# Nanobody substitutions against a gammaproteobacterial PAS domain protein

The target is a PAS domain-containing protein from Gammaproteobacteria, and the sequence here may be just one domain of it.

Target sequence: MSNTTQKHFIVEQFPLPTWVSDEKGLILFCNTECTKYWRDTSPPLFQQWLDFVYPADLEEVKNKWLDAIRLRSRIEFKCRLLHKTHYYRWCKISIQLSKYHESSQENEWFISFLDIDQDIQ

The binding site combines target loops (Leu26, Thr41, Pro43 through Gln48, Tyr54), helices (Leu50, Asp51, Pro55, Leu58, Lys62) and strands (Arg80, Leu82, His86 through Tyr88). The binder is a 120-residue nanobody, numbered sequentially rather than by an antibody scheme.

Starting nanobody: QVQLVESGGGLVQPGGSLRLSCAASGFTFSLFGASWVRQAPGEGFEWVSSISVLGLTYDGDSAKGRFTTSRDDAKNTLYLQMSNLQPEDTGVYYCATPGVVEDYRAEISWGQGTQVTVSS

Here is the predicted structure of the unmutated complex.
């Protein structure tokens, strides 16, 4: 029985695309909804979730992420994320510290996103 | 125009070292992650390593402990420092990045590659 499967069972049940990330932004796990939104069919170019952020949004999103990490706070905001169609789309991002991994390991962060591009257009 | 130019390849003996460079031009390199990918003769592409917009690296199994990826955004350059090279590291090494954004679309750009040959 895999410890990885047990650790991420709850995130797998989330109804929204969700990355699990370490404090450096490295993507540790991508639930089924997230893989439907993005699917790797070529050499991986994206390894942290900030790599998906539209260039013009990157400075603001990076600062919000780093502040959330420092303050251990939950945040929500809008930014453009790269979609599997290779277009950037507006998303509402929710980031929160995971309480599922309270052991001596590094904290994990849930990063959920909702595509809102139609609502903004 | 977006260009990626790899260099630094060559012939080296087993156990040797090489430093590869990828010079980027025509876009703001610092806004994108970048990757090293290689292709051995008669094989498909193998991911070697990547570096994020924050400078964090992630290595493929073949690169762990032997290769170091870095970036110098002021020089628009990606580096791959390779050590303890073995014959199975022989191949063409490419850098890749989504360095073009037009109409909210990212296009992945590839260089032409630089040959690395490890043999006695």
């Amino acid at each position: 029985m895999s410890n990885t499967t047990q650790k991420h069972f709850i995130v797998e049940q989330f109804p929204l695309p969700t990355w699990v990330s370490d404090e450096k932004g490295l993507i540790l796990f991508c639930n089924t909804e997230c893989t439907k939104y993005w699917r790797d069919t070529s050499p991986p170019l994206f390894q942290q979730w900030l790599d998906f952020v539209y260039p013009a949004d990157l400075e603001e999103v990076k600062n919000k992420w780093l502040d959330a990490i420092r303050l251990r706070s939950r945040i929500e905001f809008k930014c453009r994320l790269l979609h599997k169609t290779h277009y950037y789309r507006w998303c509402k991002i929710s980031i929160q510290l995971s309480k599922y991994h309270e052991s001596s390991q590094e904290n994990e962060w849930f990063i959920s996103f909702l595509d809102i591009d139609q609502d903004i257009q | 125009q977006v260009q990626l130019v790899e260099s630094g390849g060559g012939l080296v003996q087993p156990g040797g070292s090489l430093r590869l460079s990828c010079a980027a031009s025509g876009f703001t390199f610092s806004l994108f992650g970048a990757s090293w990918v290689r292709q051995a003769p008669g094989e498909g592409f193998e991911w070697v390593s990547s570096i994020s917009v924050l400078g964090l690296t992630y290595d493929g199994d073949s690169a762990k402990g032997r290769f170091t990826t870095s970036r110098d955004d002021a020089k628009n350059t990606l580096y791959l420092q390779m050590s303890n090279l073995q014959p199975e590291d022989t191949g063409v090494y490419y850098c890749a990045t989504p360095g073009v954004v037009e109409d909210y679309r990212a296009e992945i750009s590839w260089g032409q590659g630089t040959q690395v040959t490890v043999s006695s």

Every structure and binding outcome here comes from computation, not experiment. Each mutant is compared with the parent sequence, meaning the best design so far, and all substitutions are in the nanobody.

## CDR3 and the target's strands

Q: What does Ser35→Asp/Tyr104→Lys do? Ser35 in CDR1 grazes target Leu45. Tyr104 in CDR3 rests against target Tyr54 and Arg80, and its backbone hydrogen-bonds to that of target Tyr88.

A: The mutant ranks lower, and its position on the target is uncertain. Lysine may be repelled by target Arg80, while aspartate would put a charge beside a leucine.

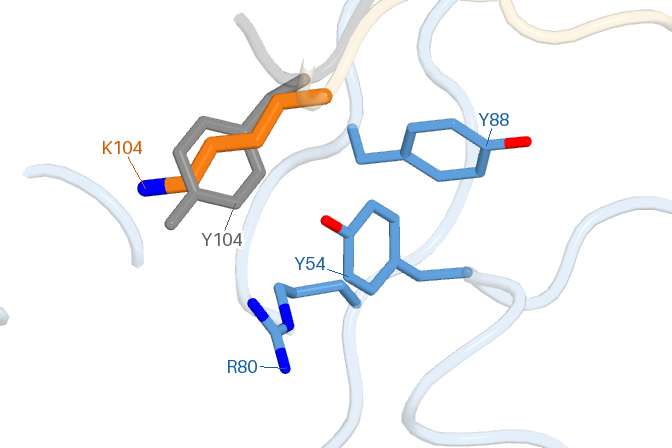
Tyr104→Lys with target Tyr54, Arg80 and Tyr88; close-ups show the old side chain in gray, the new one in orange and target residues in blue. Only one of the repeated predictions is pictured each time, with dashes for its possible hydrogen bonds; only those that persist from model to model count as bonds in the text.

Q: How does Val101→Leu/Tyr104→Gly fare? Val101 in CDR3 touches target Tyr54, Pro55 and Tyr88, near the contact between Tyr104 and target Tyr54 and Arg80.

A: It is a poorer predicted binder, with no reliable placement. Glycine removes the ring and may loosen the loop, which a slightly larger neighbor probably cannot offset.

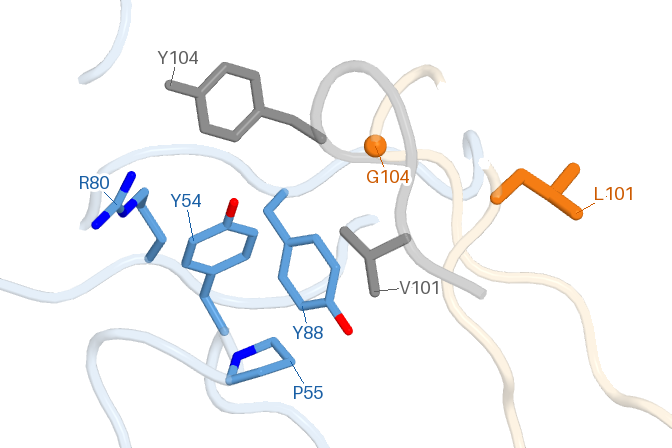
Val101→Leu/Tyr104→Gly with target Tyr54, Pro55, Arg80 and Tyr88.

Q: What about Arg105→Tyr/Ile108→Ala, both in CDR3? Arg105 lies along target His86 and Tyr87, and Ile108 meets target Leu45.

A: The pair is expected to hurt, and no clear binding arrangement emerges. Alanine offers less hydrophobic surface, and a rigid ring may not follow arginine's path.

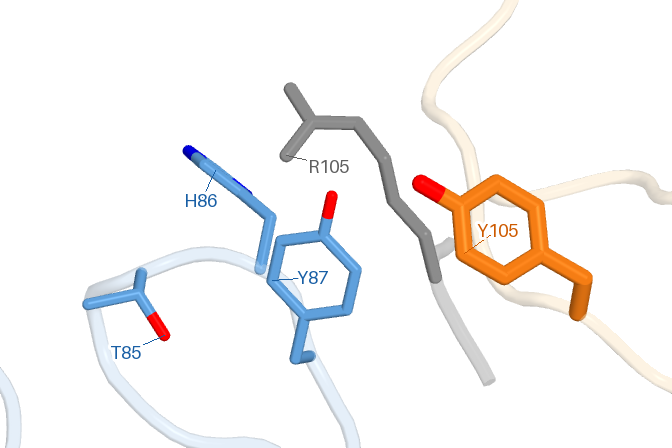
Arg105→Tyr, overlaid on the parent's pose, with target Thr85, His86 and Tyr87.

## Contacts across the three CDRs

Q: What follows from Ser35→Gly/Tyr58→Asp? Ser35 lightly touches target Leu45, while Tyr58 in CDR2 leans on target Leu26 and Gln47.

A: This mutant ranks lower and cannot be placed with confidence. A short, charged aspartate seems a poor substitute for a ring against leucine, though the glycine may contribute.

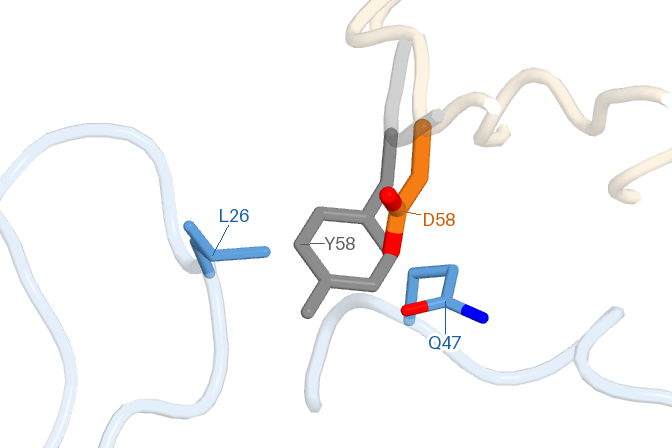
Tyr58→Asp with target Leu26 and Gln47.

Q: Where does Ser50→Thr/Tyr104→Ala rank? Ser50 in CDR2 brushes target Gln47, and Tyr104 covers target Tyr54 and Arg80.

A: It ranks far lower, with its docking unresolved. Alanine can still make a backbone hydrogen bond in principle, so the missing ring is a plausible cause. Crowding by threonine is another.

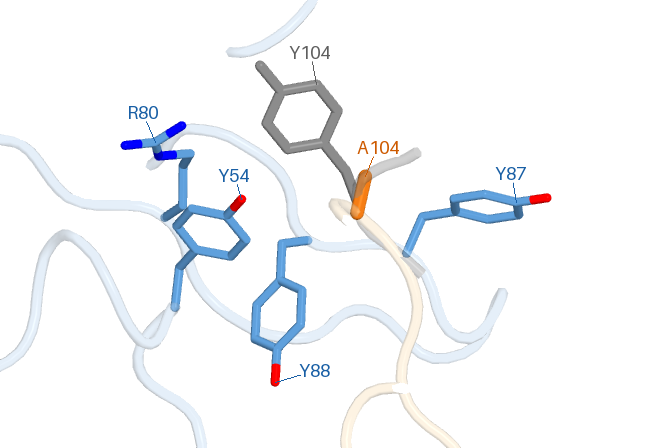
Tyr104→Ala with target Tyr54, Arg80, Tyr87 and Tyr88.

Q: What is the effect of Ser35→Gly/Arg105→Ser? The old residues sit at the edge of target Leu45 and along target His86 and Tyr87, respectively.

A: The result is a much poorer predicted binder with no dependable pose. Serine is probably too short to cover those rings, and glycine gives up the hydroxyl at position 35.

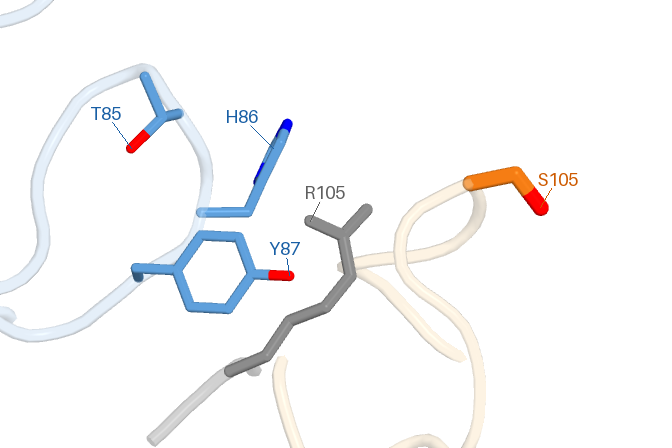
Arg105→Ser, overlaid on the parent's pose, with target Thr85, His86 and Tyr87.

Q: How does Ile51→Tyr/Arg105→Lys compare? Ile51 in CDR2 has no consistent contact with the target, whereas Arg105 meets target His86 and Tyr87.

A: It ranks lower. Lys105 keeps the same partners, suggesting that a long, positive side chain fits here, and Tyr51 also makes no lasting contact. The contacts do not explain the drop.

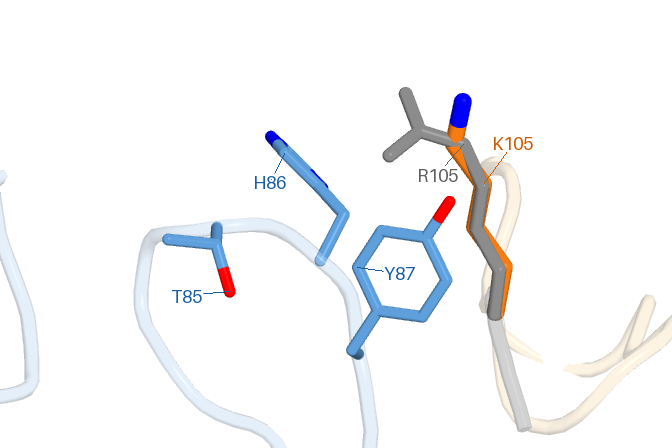
Arg105→Lys with target Thr85, His86 and Tyr87.

Q: What happens with Ser50→Gly/Leu56→Arg in CDR2? Ser50 skims target Gln47, and Leu56 lies against target Lys24.

A: These substitutions are expected to hurt badly, and the pose becomes uncertain. Arginine would bring like charges together at target Lys24, and glycine may make CDR2 more flexible.

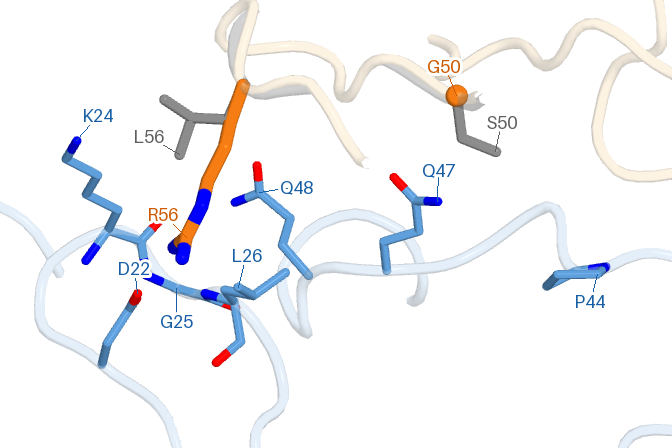
Ser50→Gly/Leu56→Arg, overlaid on the parent's pose, with target residues including Lys24, Gln47 and Gln48.

## CDR3 and the target's aromatic patch

Q: What comes of Phe29→Leu/Val101→Arg? Phe29 in CDR1 makes no regular target contact, and Val101 nestles against target Tyr54, Pro55 and Tyr88.

A: A poorer predicted binder results, without a trustworthy placement. Arginine may be too large for valine's spot, or losing Phe29 may disturb CDR1 from within.

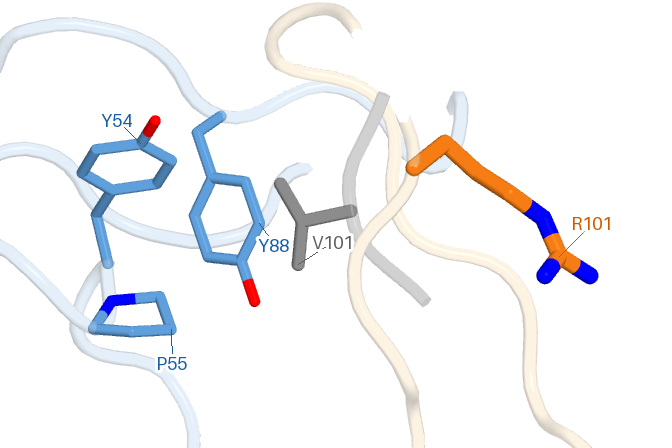
Val101→Arg with target Tyr54, Pro55 and Tyr88.

Q: How do the neighbors Tyr104→Thr/Arg105→Ile perform? The old pair spans target Tyr54, Arg80, His86 and Tyr87, with a backbone bond to target Tyr88.

A: The mutant ranks far lower, and its orientation is unsettled. Both replacements branch close to the backbone, which suits strands, but they probably lack the reach of the originals.

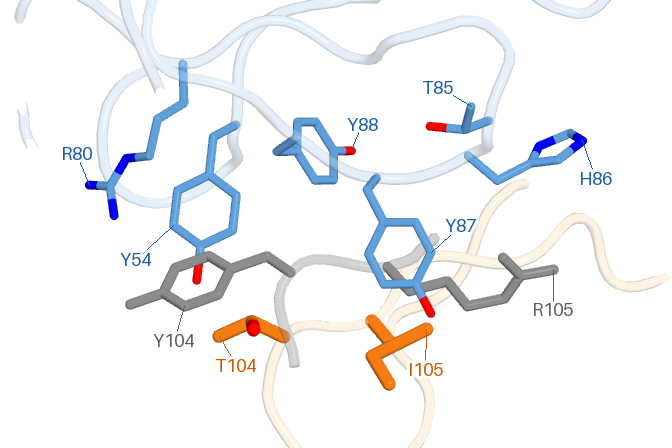
Tyr104→Thr/Arg105→Ile, overlaid on the parent's pose, with target Tyr54, Arg80 and Thr85 through Tyr88.

Q: What does Val101→Tyr/Tyr104→Asp bring? Both old residues touch target Tyr54, with Val101 also on target Pro55 and Tyr88, and Tyr104 on target Arg80.

A: It is expected to hurt greatly, and no firm pose appears. Aspartate could in principle pair with target Arg80, but neither that nor a ring at position 101 seems to replace the original fit.

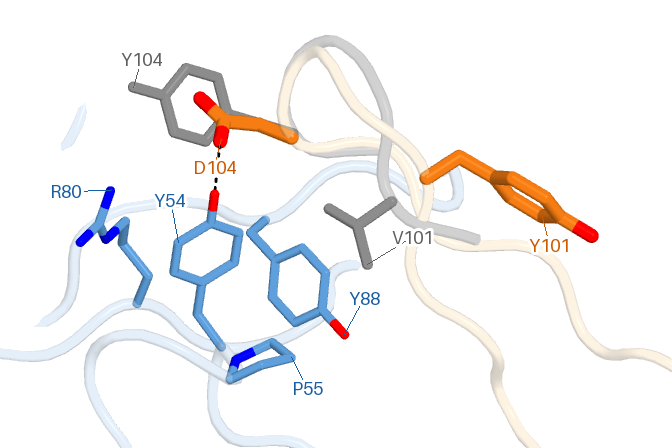
Val101→Tyr/Tyr104→Asp with target Tyr54, Pro55, Arg80 and Tyr88.

Q: Where does Arg105→Tyr/Ile108→Leu land? Arg105 adjoins target His86 and Tyr87, and Ile108 adjoins target Leu45.

A: It ranks far lower, with no convincing placement. Leucine preserves hydrophobic bulk, yet fares no better than alanine did alongside Tyr105. That casts suspicion on the shared tyrosine without isolating it.

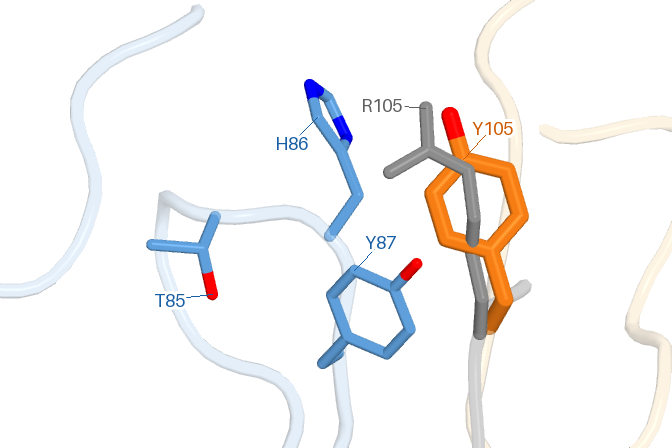
Arg105→Tyr with target Thr85, His86 and Tyr87.

## CDR2 and the target's helical surface

Q: What is the result of Val53→Gly/Leu56→Val? Val53 sits against target Leu50 and Leu58, its backbone hydrogen-bonded to target Asp51. Leu56 touches target Lys24.

A: This is a much poorer predicted binder, and its docking is unclear. Glycine likely leaves a gap beside the target's leucines, while valine shortens the reach toward its lysine.

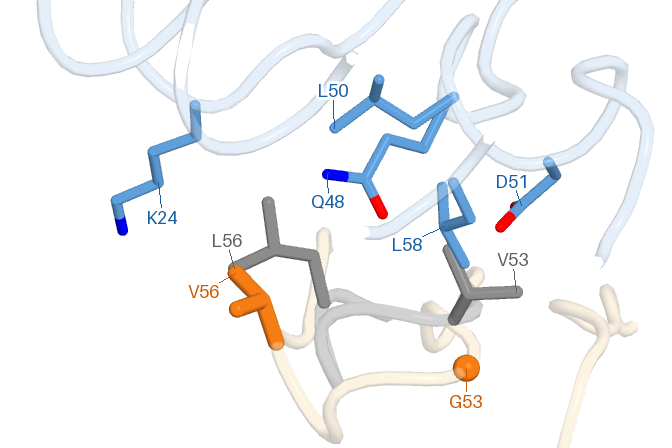
Val53→Gly/Leu56→Val with target Lys24, Gln48, Leu50, Asp51 and Leu58.

Q: How does Leu54→Ser/Leu56→Gln turn out? Leu54 contacts target Leu50 and Lys62, and Leu56 contacts target Lys24.

A: The pair is expected to hurt substantially, and leaves the pose in doubt. Leucine can cover both another leucine and the hydrocarbon stem of lysine, which a small, polar serine probably cannot. Glutamine's share is unknown.

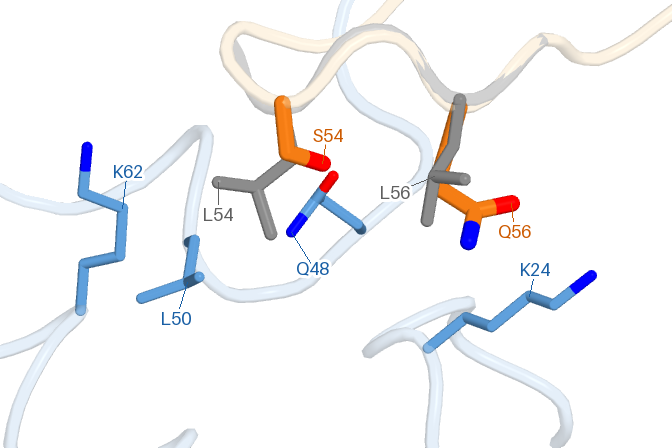
Leu54→Ser/Leu56→Gln, overlaid on the parent's pose, with target Lys24, Gln48, Leu50 and Lys62.

Q: What about Leu54→Tyr/Arg105→Leu? Leu54 lies against target Leu50 and Lys62, and Arg105 against target His86 and Tyr87.

A: It ranks far lower and has no well-defined placement. Tyrosine may fit the helical surface poorly. Position 105 also loses its positive charge, as in every mutant there that has failed to settle.

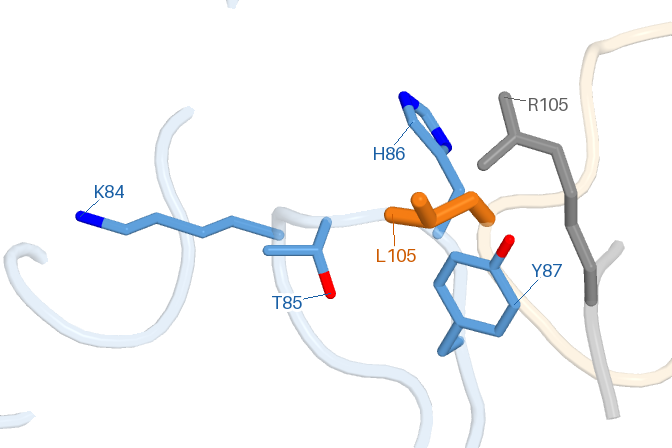
Arg105→Leu, overlaid on the parent's pose, with target Lys84, Thr85, His86 and Tyr87.

## Around the target's Phe46 loop

Q: What does Leu56→Asp/Pro98→Ile do? Leu56 rests on target Lys24, and Pro98 in CDR3 on target Phe46.

A: The mutant is a better predicted binder and becomes the parent sequence. Ile98 keeps target Phe46 and also reaches target Leu82, plausibly filling a hydrophobic space. Asp56 only grazes target Lys24, though its charge may suit that neighbor. Neither substitution can be credited alone.

Elsewhere, binder Ser35 settles against target Leu45, and binder Ser50 hydrogen-bonds to that leucine's backbone. Binder Trp47 shifts from target Pro44 to Pro43. Binder Val37 loses target Pro43, and binder Ser52 loses its hydrogen bond to target Gln48.

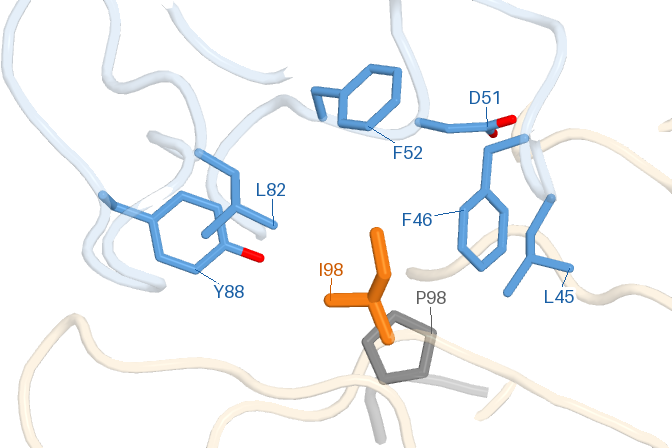
Pro98→Ile with target Leu45, Phe46, Asp51, Phe52, Leu82 and Tyr88.

Q: What does Gly33→Ala/Val100→Thr do? Gly33 in CDR1 just brushes target Phe46 and Asp51. In this parent, Val100 in CDR3 touches target Pro55 and Tyr88.

A: The mutant ranks higher, and both substitutions are kept. Ala33 rests against target Phe46 and Asp51, while Thr100 holds no consistent contact. Binder Ser52, Asp56 and Tyr58 gain hydrogen bonds to target Gln48. The added methyl may fill a small gap, though a polar threonine could also suit a position that now sits off the target.

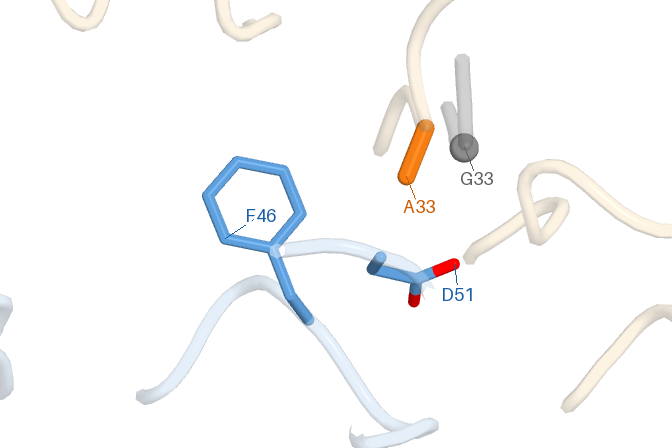
Gly33→Ala with target Phe46 and Asp51.

## The resulting interface

The best design carries Gly33→Ala/Leu56→Asp/Pro98→Ile/Val100→Thr. It ranks far higher than the start, and its predicted interface is moderately confident.

Final nanobody: QVQLVESGGGLVQPGGSLRLSCAASGFTFSLFAASWVRQAPGEGFEWVSSISVLGDTYDGDSAKGRFTTSRDDAKNTLYLQMSNLQPEDTGVYYCATIGTVEDYRAEISWGQGTQVTVSS

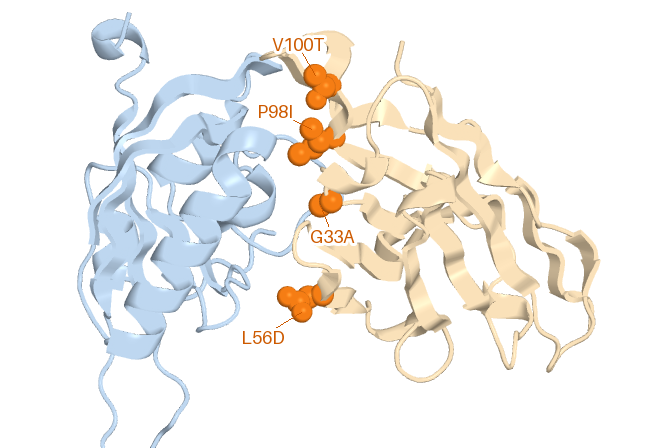
The final complex, with the target in pale blue, the binder in pale orange and side chains that differ from the start as orange spheres.

## What this target wants

Because substitutions come in pairs, preferences at single positions remain inferences. The predictions favor hydrophobic cover for the target's Pro43, Leu45 and Phe46: a small alanine at binder position 33, isoleucines at 98 and 108, and framework Val37, Phe45, Trp47 and Trp110. Binder Ser35 and Ser50 supply small hydrogen-bonding groups for the backbone of target Leu45.

On the helical surface, they favor aliphatic binder Val53 and Leu54 against target Leu50, with binder Leu31 and Phe32 on target Pro55. Target Gln48 takes polar partners in binder Ser52, Asp56 and Tyr58.

Along the target's strand from His86 to Tyr88, they favor backbone hydrogen bonds from binder Tyr104 and Ala106. Position 104 appears to need its ring against target Tyr54, and position 105 a long, positive side chain, preferably arginine.

The predictions weigh against replacing binder Tyr104 or Arg105, shrinking Val53, Leu54 or Tyr58, enlarging Val101, or placing a positive charge beside target Lys24.